The target is a GCN5-related N-acetyltransferase from Bacillaceae, or possibly one domain of it.

Target sequence: MHIRHVEKPGTLDEINGITNLMMERIHTLSTDTSEITMHKTVSQALTPGTRSDFFIAVNSEGTIIGAIFLNRNIGLDHGGEYIWLNELYVRKDHRKQGIARKMLMAVVHWAENEGYKAIELETGMNNEATKKLYNSLGFYDVISKRYSRALC

Starting minibinder sequence: MKKKFQYLGRNENGEPLRAATKEWLREQIKAFADGDEDEEEIEAMVEAFLKKISDDYPLKKKDGEEYIAITTKEMMELLDKAEEVVAEYKAKKQ

Modelled complex:
């Protein structure tokens, strides 16, 4: 198993594998995003020049078994660029193998080398296992409220 | 509640250093275990892990707590070693 920062635009196999992995995640959630929409969105995120990136975990058979999706933002209060970690998912049958931890550390290492000011994310209040993972890697919680309004 | 991974400043190359305590190292071993191991098995793997890294990571002490000072790259290497220790333990058990 190895962790890889996907070079844009990504290969078709990479886009397909990430899409398949994200569709597994969707099926465990109450959402209706289609595979066609997911594939288009993954392809969009990997378009050269975008501020989004994927890190993937690939097993010995070449299967994508985990992914981090992130966005690079400018933070005025940070005084520079920071990383927003949008998604972290590990394939259901590959959990409890430290894959999430390895992917997170690859992102932290890359972000340090690139000079980013911070890595930030949100997680649910009732997700204690995820909170413990982030805390063990040096992340600290910040309490705020997120407001949302649909435009469609 | 103790900080498991306290920031220690930067090394001479500007790389952030963090204190990895024994508790932090145990958590890494547990992350690679499949959850069927009892506490004695976990501690055996932790001791094997500590022995495997002892020559490369000198122990330091602060406020009565032992730790190693590591960069992010060294932490990634330690995660690989923890996975290796768990795999070797499982192979012997089979």
């Amino acid at each position: 198993m190895h962790i890889r920062h996907v070079e844009k635009p990504g290969t078709l196999d990479e886009i397909n594998g990430i899409t398949n992995l994200m569709m597994e995640r969707i099926h465990t959630l109450s959402t209706d995003t289609s595979e066609i929409t997911m594939h288009k969105t993954v392809s969009q995120a990997l378009t050269p020049g975008t501020r989004s990136d994927f890190f993937i975990a690939v097993n010995s058979e070449g299967t994508i078994i985990g992914a981090i999706f992130l966005n690079r933002n400018i933070g005025l209060d940070h005084g520079g660029e920071y990383i927003w970690l949008n998604e972290l998912y590990v394939r259901k049958d590959h959990r409890k193998q430290g894959i999430a931890r390895k992917m997170l550390m690859a992102v932290v290492h890359w972000a340090e080398n690139e000079g980013y000011k911070a890595i930030e994310l949100e997680t649910g209040m009732n997700n204690e296992a995820t909170k413990k993972l982030y805390n063990s890697l040096g992340f600290y919680d910040v309490i705020s409220k997120r407001y949302s309004r649909a435009l469609c | 509640m103790k900080k498991k991974f306290q920031y220690l400043g930067r090394n001479e190359n500007g790389e952030p250093l963090r204190a990895a305590t024994k508790e932090w190292l145990r958590e890494q071993i547990k992350a690679f275990a499949d959850g069927d191991e009892d506490e004695e098995e976990i501690e055996a793997m932790v001791e094997a892990f500590l022995k495997k890294i002892s020559d490369d990571y000198p122990l330091k002490k602060k406020d009565g707590e032992e730790y190693i000072a590591i960069t992010t790259k060294e932490m990634m290497e330690l995660l690989d070693k923890a996975e290796e220790v768990v795999a070797e333990y499982k192979a012997k058990k089979q």

All structures here are modelled, and every effect on binding is a computed judgement of the predicted interface rather than a measurement.

The first step, L79F in helix 3 of the binder, is predicted to strengthen binding. Leu79 lies against target Arg101 and Met105, and Phe79 keeps both while also reaching Lys102. Arginine and lysine have long hydrocarbon stems beneath their charged tips, so together with methionine they can plausibly seat a broad aromatic ring. The gain comes even though binder Gln28 no longer rests against Arg101 and binder Thr72 loses touch with Met105. Phe79 enters the working design.

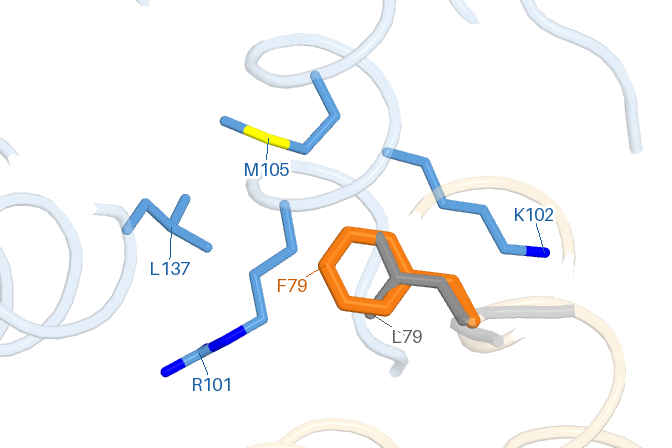
L79F beside target Arg101, Lys102, Met105 and Leu137, with the old side chain in gray, the new one in orange and target residues in blue. Each close-up shows one of several predicted models, with close polar atoms joined by dashes; a bond that most other predictions lack is treated as absent in the text.

With E83D, further along helix 3, predicted affinity rises. Glu83 and Asp83 both form a salt bridge with target Lys102, so the edit preserves the charge pair and shortens the binder's side of it by one methylene. The shorter acid may have less flexibility to give up on binding, although the contacts alone do not distinguish the two. Asp83 is carried forward.

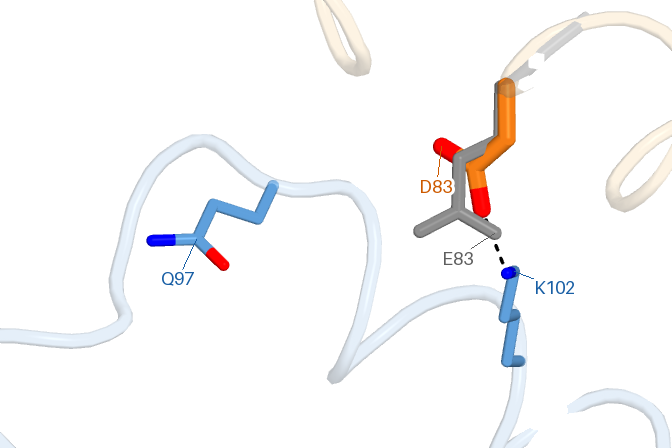
E83D with target Gln97 and Lys102.

F32I, in binder helix 1, is predicted to weaken binding. Phe32 covers the target loop residues Gln97 and Gly98 along with Lys102, whereas Ile32 leaves all of these and touches Arg101 instead. Binder Asp83 gains a salt bridge to Arg101, but that arginine loses its hydrogen bond from binder Gln28 and its contact with binder Ala31, and binder Phe79 parts from Lys102. A flat ring probably lies over the surface at a glycine in a way that a short, branched side chain cannot. The working design keeps Phe32.

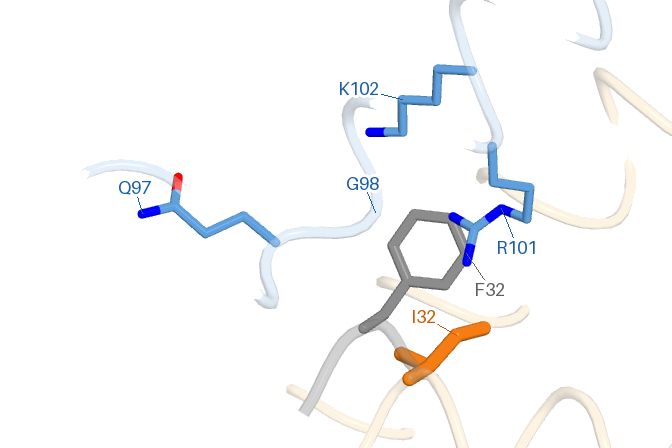
F32I with target Gln97, Gly98, Arg101 and Lys102.

Predicted affinity falls sharply with D83N. Asparagine is nearly the same size and shape as aspartate but is neutral, and Asn83 has no lasting contact with the target in place of the salt bridge to Lys102. Since both acids form that bridge and the amide does not, negative charge appears to be the essential property at this position. Asp83 stays.

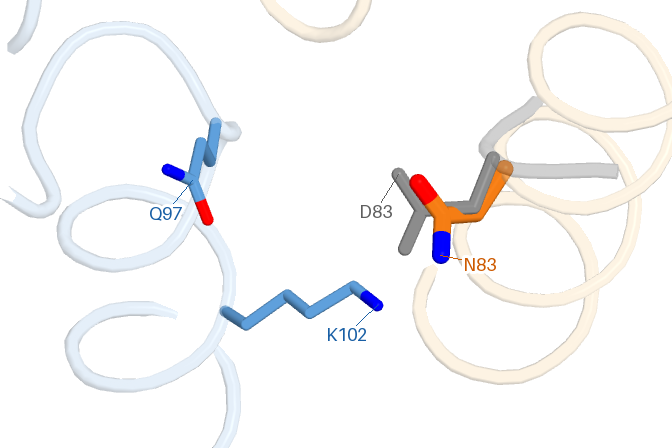
D83N with target Gln97 and Lys102.

M76F, in helix 3, is predicted to weaken binding greatly. Met76 lies across target Met105, Ala106 and His109, at the middle of the helical face that the binder covers. With Phe76 the complex cannot be modelled reliably, so there are no new contacts to compare. One possible reading is that flexible, unbranched methionine follows this surface closely and a rigid ring does not fit the same space. The edit is discarded.

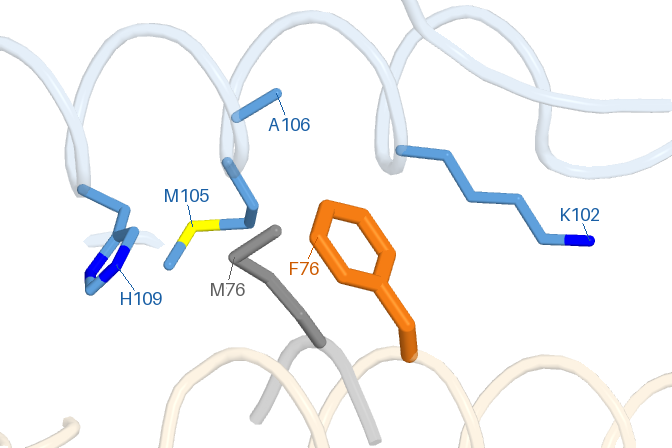
M76F with target Lys102, Met105, Ala106 and His109.

The next step, T72R, brings a steep fall in predicted affinity. Thr72, a turn earlier on helix 3, sits against target Val108 and His109 and hydrogen-bonds to Glu112. Arginine could in principle pair with that glutamate, yet the Arg72 design has no dependable placement on the target. The site may be too confined for a long side chain, whatever its charge. Thr72 is retained.

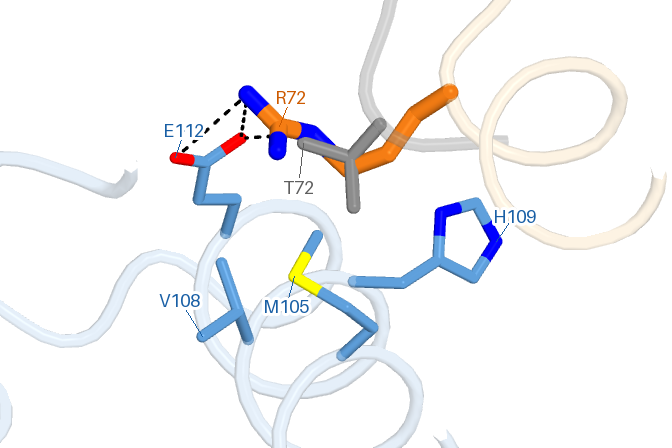
T72R with target Met105, Val108, His109 and Glu112.

K4V, in the loop at the binder's N-terminus, is predicted to strengthen binding. Lys4 makes no persistent contact, while Val4 nestles against target Asn135 and Ser136 and forms a backbone hydrogen bond to Tyr140. Its neighbours engage as well, with binder Lys3 meeting Tyr140 and binder Phe5 meeting Gly138. Valine branches at the beta carbon and favors an extended backbone, which may help this segment lie along the target and widen the interface. Val4 joins Phe79 and Asp83 in the working design.

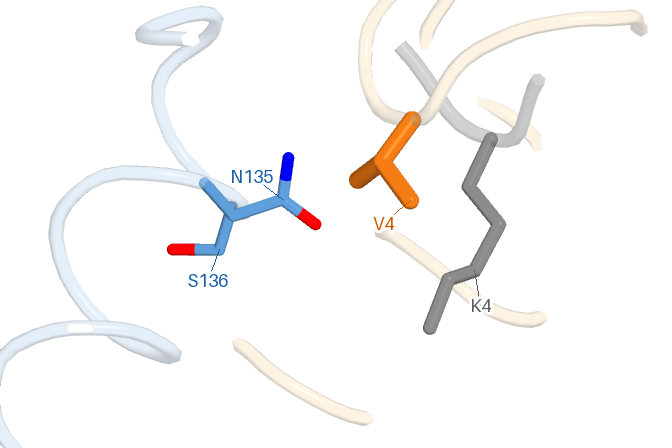
K4V with target Asn135 and Ser136.

At the same position, V4L lowers predicted affinity. Leu4 keeps the backbone hydrogen bond to target Tyr140 and the contact with Ser136, but it loses Asn135, and a new contact between binder Phe5 and Ser136 does not make up the difference. Both side chains are hydrophobic, so valine's advantage more likely comes from its compact shape and its branching close to the backbone. Val4 remains.

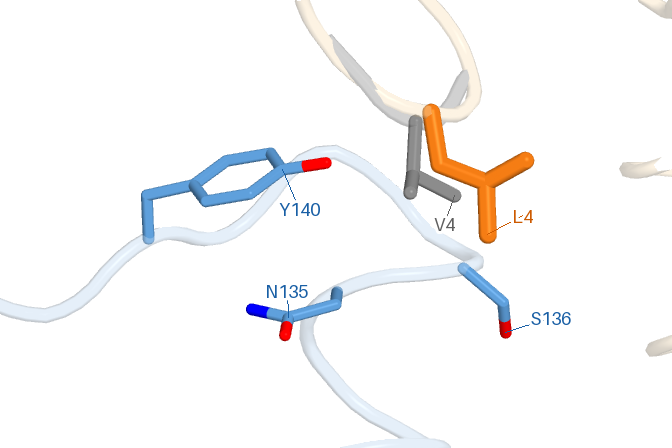
V4L with target Asn135, Ser136 and Tyr140.

A31I, in helix 1, leaves predicted binding about the same. Ala31 and Ile31 each rest against target Arg101, and the added carbons find no further partner. The position evidently has room for a somewhat larger aliphatic side chain but gains nothing from it. The working design continues with Ala31.

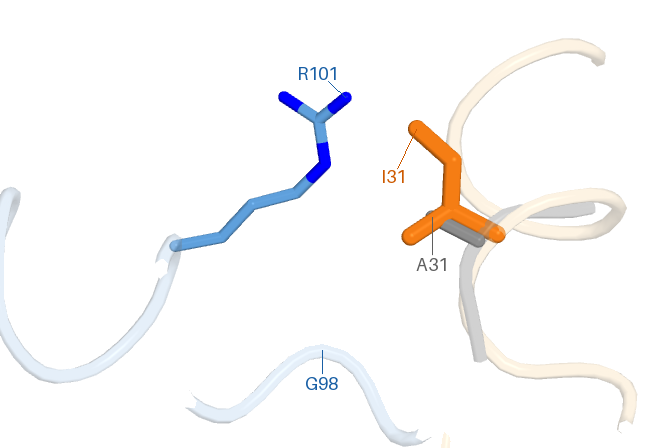
A31I with target Gly98 and Arg101.

R18M, in binder strand 2, is predicted to weaken binding. Arg18 only grazes target Gly138 and Tyr140, and Met18 makes no consistent contact. The larger changes lie in the N-terminal loop, where binder Lys3 loses Tyr140 and binder Val4 loses Asn135 and Ser136. This suggests that the arginine helps hold the loop in position, contributing more than its own faint contacts would imply. Arg18 is kept.

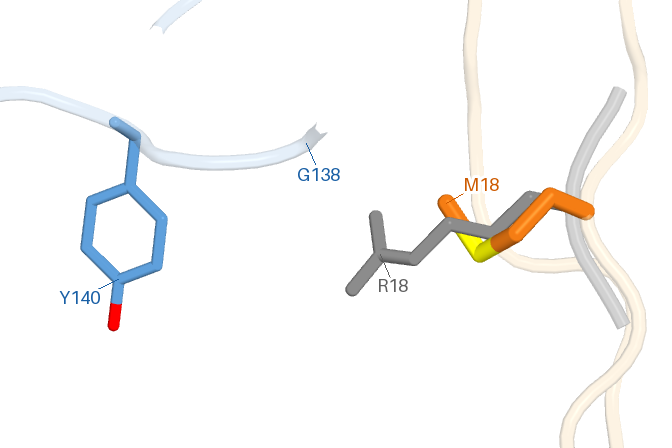
R18M with target Gly138 and Tyr140.

Predicted affinity falls with V4Q. Gln4 merely brushes target Asn135 and Ser136, the backbone hydrogen bond to Tyr140 disappears, and binder Lys3 also lets go of Tyr140. A polar amide might seem a natural partner for asparagine and serine, but it forms no hydrogen bond with them here. Lysine, leucine and glutamine are all longer than valine and lack its beta branch, which supports the inference that shape matters at this position. Val4 again stays.

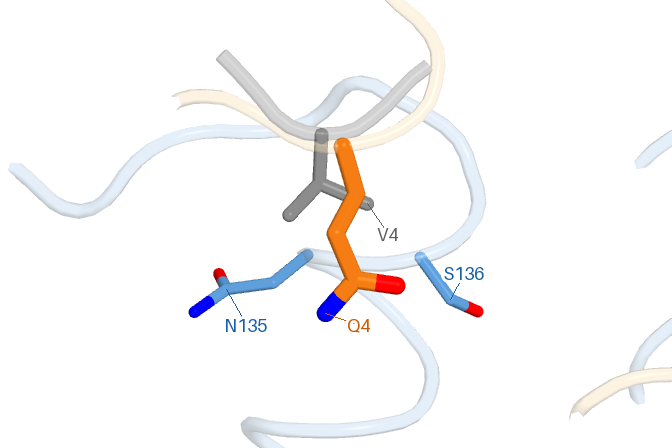
V4Q with target Asn135 and Ser136.

T72L is predicted to weaken binding severely. Leucine could offer a hydrophobic surface to target Val108 and His109, but it lacks the hydroxyl with which Thr72 hydrogen-bonds to Glu112, and the resulting complex is too uncertain to interpret. A charged and a nonpolar replacement thus give the same outcome. Both are larger than threonine and both remove its hydroxyl, so size, the hydrogen bond or both may be responsible. The working design keeps Thr72.

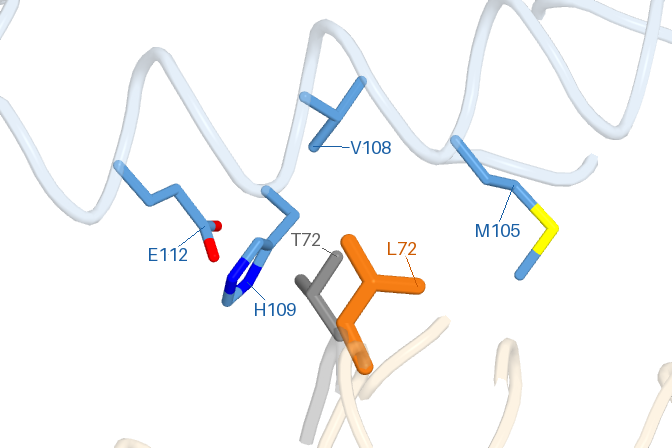
T72L with target Met105, Val108, His109 and Glu112.

A large drop in predicted affinity follows F32Y. Tyr32 still covers target Gln97 and Gly98 but no longer reaches Lys102. Contacts also shift at a distance: binder Phe5 and Trp24 settle against Ser136, binder Glu27 meets Lys132, and binder Val4 loses Ser136. The added hydroxyl may be hard to accommodate and so displace the ring. Isoleucine and tyrosine both give up Lys102, which points to a close fit for the unsubstituted phenyl ring. Phe32 is retained.

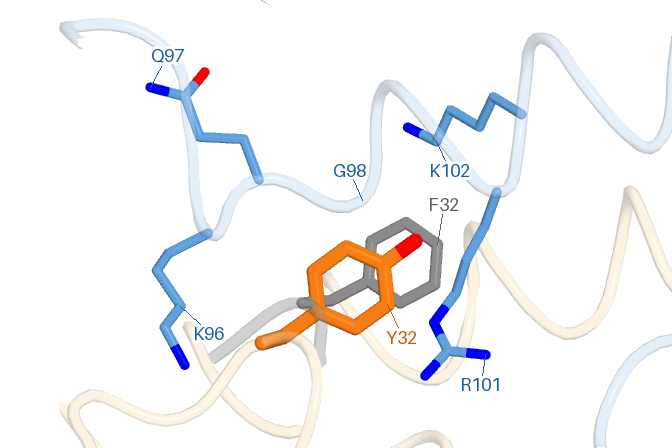
F32Y with target Lys96, Gln97, Gly98, Arg101 and Lys102.

I53V, in binder helix 2, has no appreciable effect on predicted affinity. Neither Ile53 nor Val53 makes steady contact with the target. The edit removes a single carbon away from the interface and apparently leaves the binding surface undisturbed. Ile53 stays in the working design.

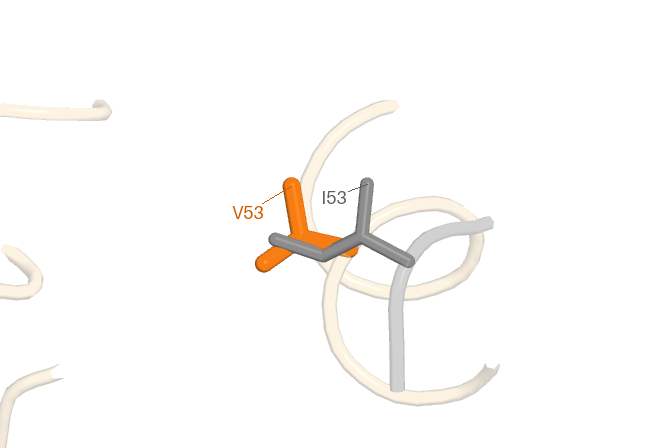
I53V, with no target residue near enough to be drawn.

M75I, in helix 3, is predicted to strengthen binding. Ile75 lies against target Met105 just as Met75 does, and binder Phe5 gains a contact with Ser136. The stiffer, branched side chain may present a better-defined hydrophobic surface to the flexible target methionine, or it may help seat the N-terminal loop. The local contact is the same, so neither explanation is established. Ile75 is carried forward.

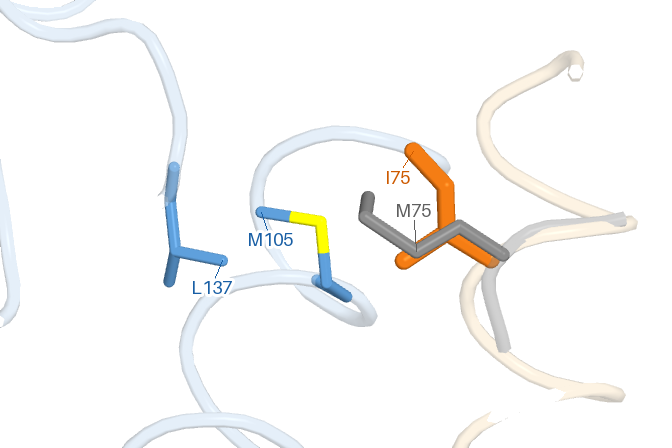
M75I with target Met105 and Leu137.

With K73Y, also in helix 3, predicted affinity falls. Lys73 and Tyr73 both lean on target His109, so the aromatic ring adds no new partner, while binder Val4 loses its contact with Asn135 at another part of the interface. The edit also removes a positive charge, but the contacts give no clear cause for the decline. Lys73 remains.

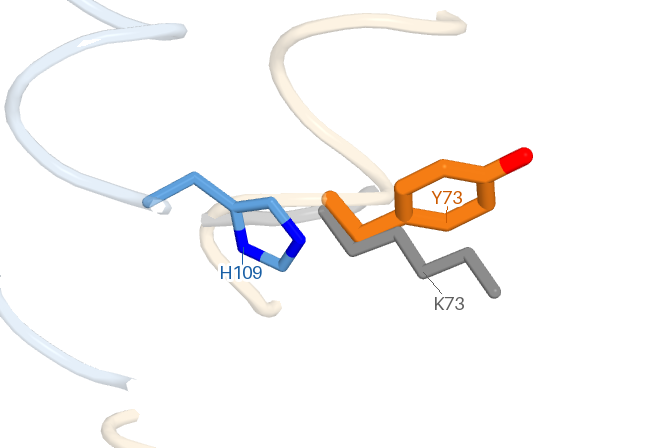
K73Y with target His109.

A31Y is predicted to weaken binding substantially. Where Ala31 simply touches target Arg101, Tyr31 also hydrogen-bonds to it and extends to Lys96. Salt bridges appear between binder Asp34 and Lys96 and between binder Arg18 and Glu112. The N-terminal loop shifts, however: binder Val4 trades Asn135 for Gly138, and binder Phe5 loses Ser136 and Gly138. Given that isoleucine is tolerated here, the bulkier ring may push the binder into a less favorable position despite the new polar contacts. Ala31 is kept.

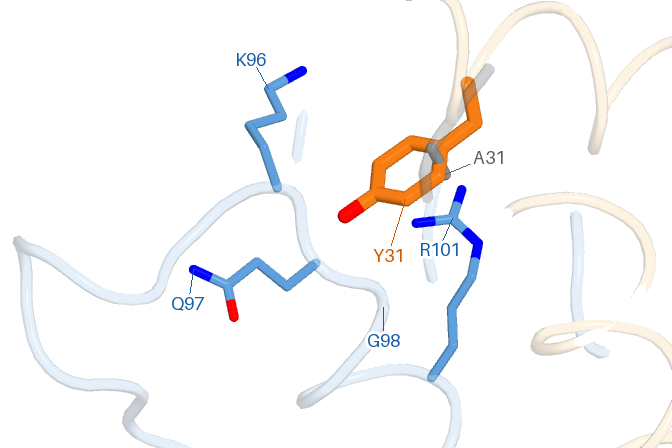
A31Y with target Lys96, Gln97, Gly98 and Arg101.

Predicted affinity falls steeply with F5D, in the N-terminal loop. Phe5 spreads over target Ser136, Leu137 and Gly138, whereas Asp5 holds on to none of them. Binder Lys3 loses Tyr140, and binder Val4 loses both Asn135 and its backbone hydrogen bond to Tyr140. The ring appears to anchor the loop on an uncharged patch, where a small carboxylate offers little hydrophobic surface and finds no countercharge. Phe5 stays.

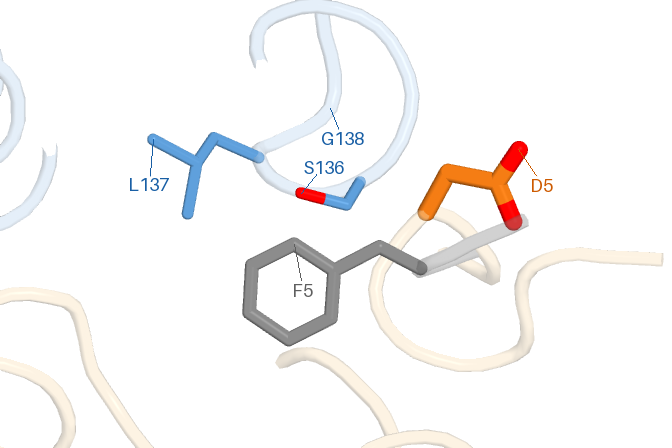
F5D with target Ser136, Leu137 and Gly138.

The best design overall is K4V/M75I/L79F/E83D. It is predicted to bind far more strongly than the starting design, and its interface is modelled with confidence.

Final minibinder sequence: MKKVFQYLGRNENGEPLRAATKEWLREQIKAFADGDEDEEEIEAMVEAFLKKISDDYPLKKKDGEEYIAITTKEIMELFDKADEVVAEYKAKKQ

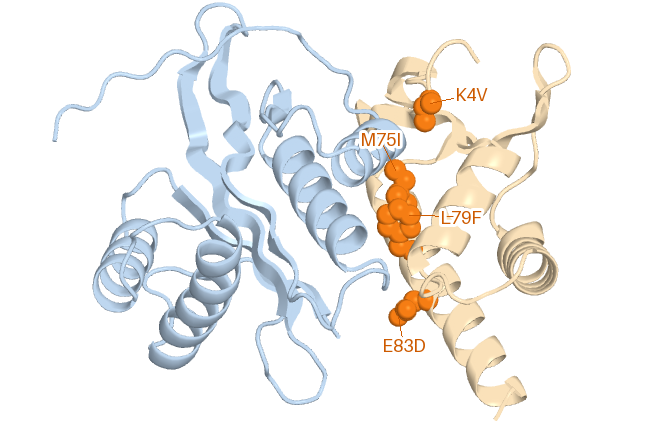
The whole final complex, with the target in pale blue, the binder in pale orange and the side chains that differ from the start as orange spheres.

The predictions favor a binder that covers the target helix from Arg101 to Glu112 with closely fitted side chains. Binder helix 3 carries much of this surface, with flexible Met76 across target Met105, Ala106 and His109, branched Ile75 on Met105, and aromatic Phe79, which in the final design touches Arg101, Lys102, Met105 and Leu137. At one end, small, hydroxyl-bearing Thr72 hydrogen-bonds to target Glu112, and lysine is preferred to tyrosine at position 73 beside His109. At the other, binder Asp80 and Asp83 pair with target Lys102, and position 83 does best with a short acid. From helix 1, the predictions favor phenylalanine at position 32 over target Gln97, Gly98 and Lys102, and a small or medium aliphatic residue at position 31 against Arg101. Binder Gln28 and Trp24 add hydrogen bonds to target Arg101 and the Ser136 backbone respectively, though neither is varied here.

The target segment from Asn135 to Tyr140 offers a second patch, where predicted binding is best with compact, beta-branched Val4 and aromatic Phe5 on the binder, apparently supported by Arg18. The predictions disfavor longer side chains at binder positions 4 and 72, an acid at 5, methionine at 18, tyrosine at 31, isoleucine or tyrosine at 32, a phenyl ring at 76 and loss of the charge at 83. Added bulk or a new local contact helps only in some places, and the edits that improve predicted binding all preserve the hold on both patches.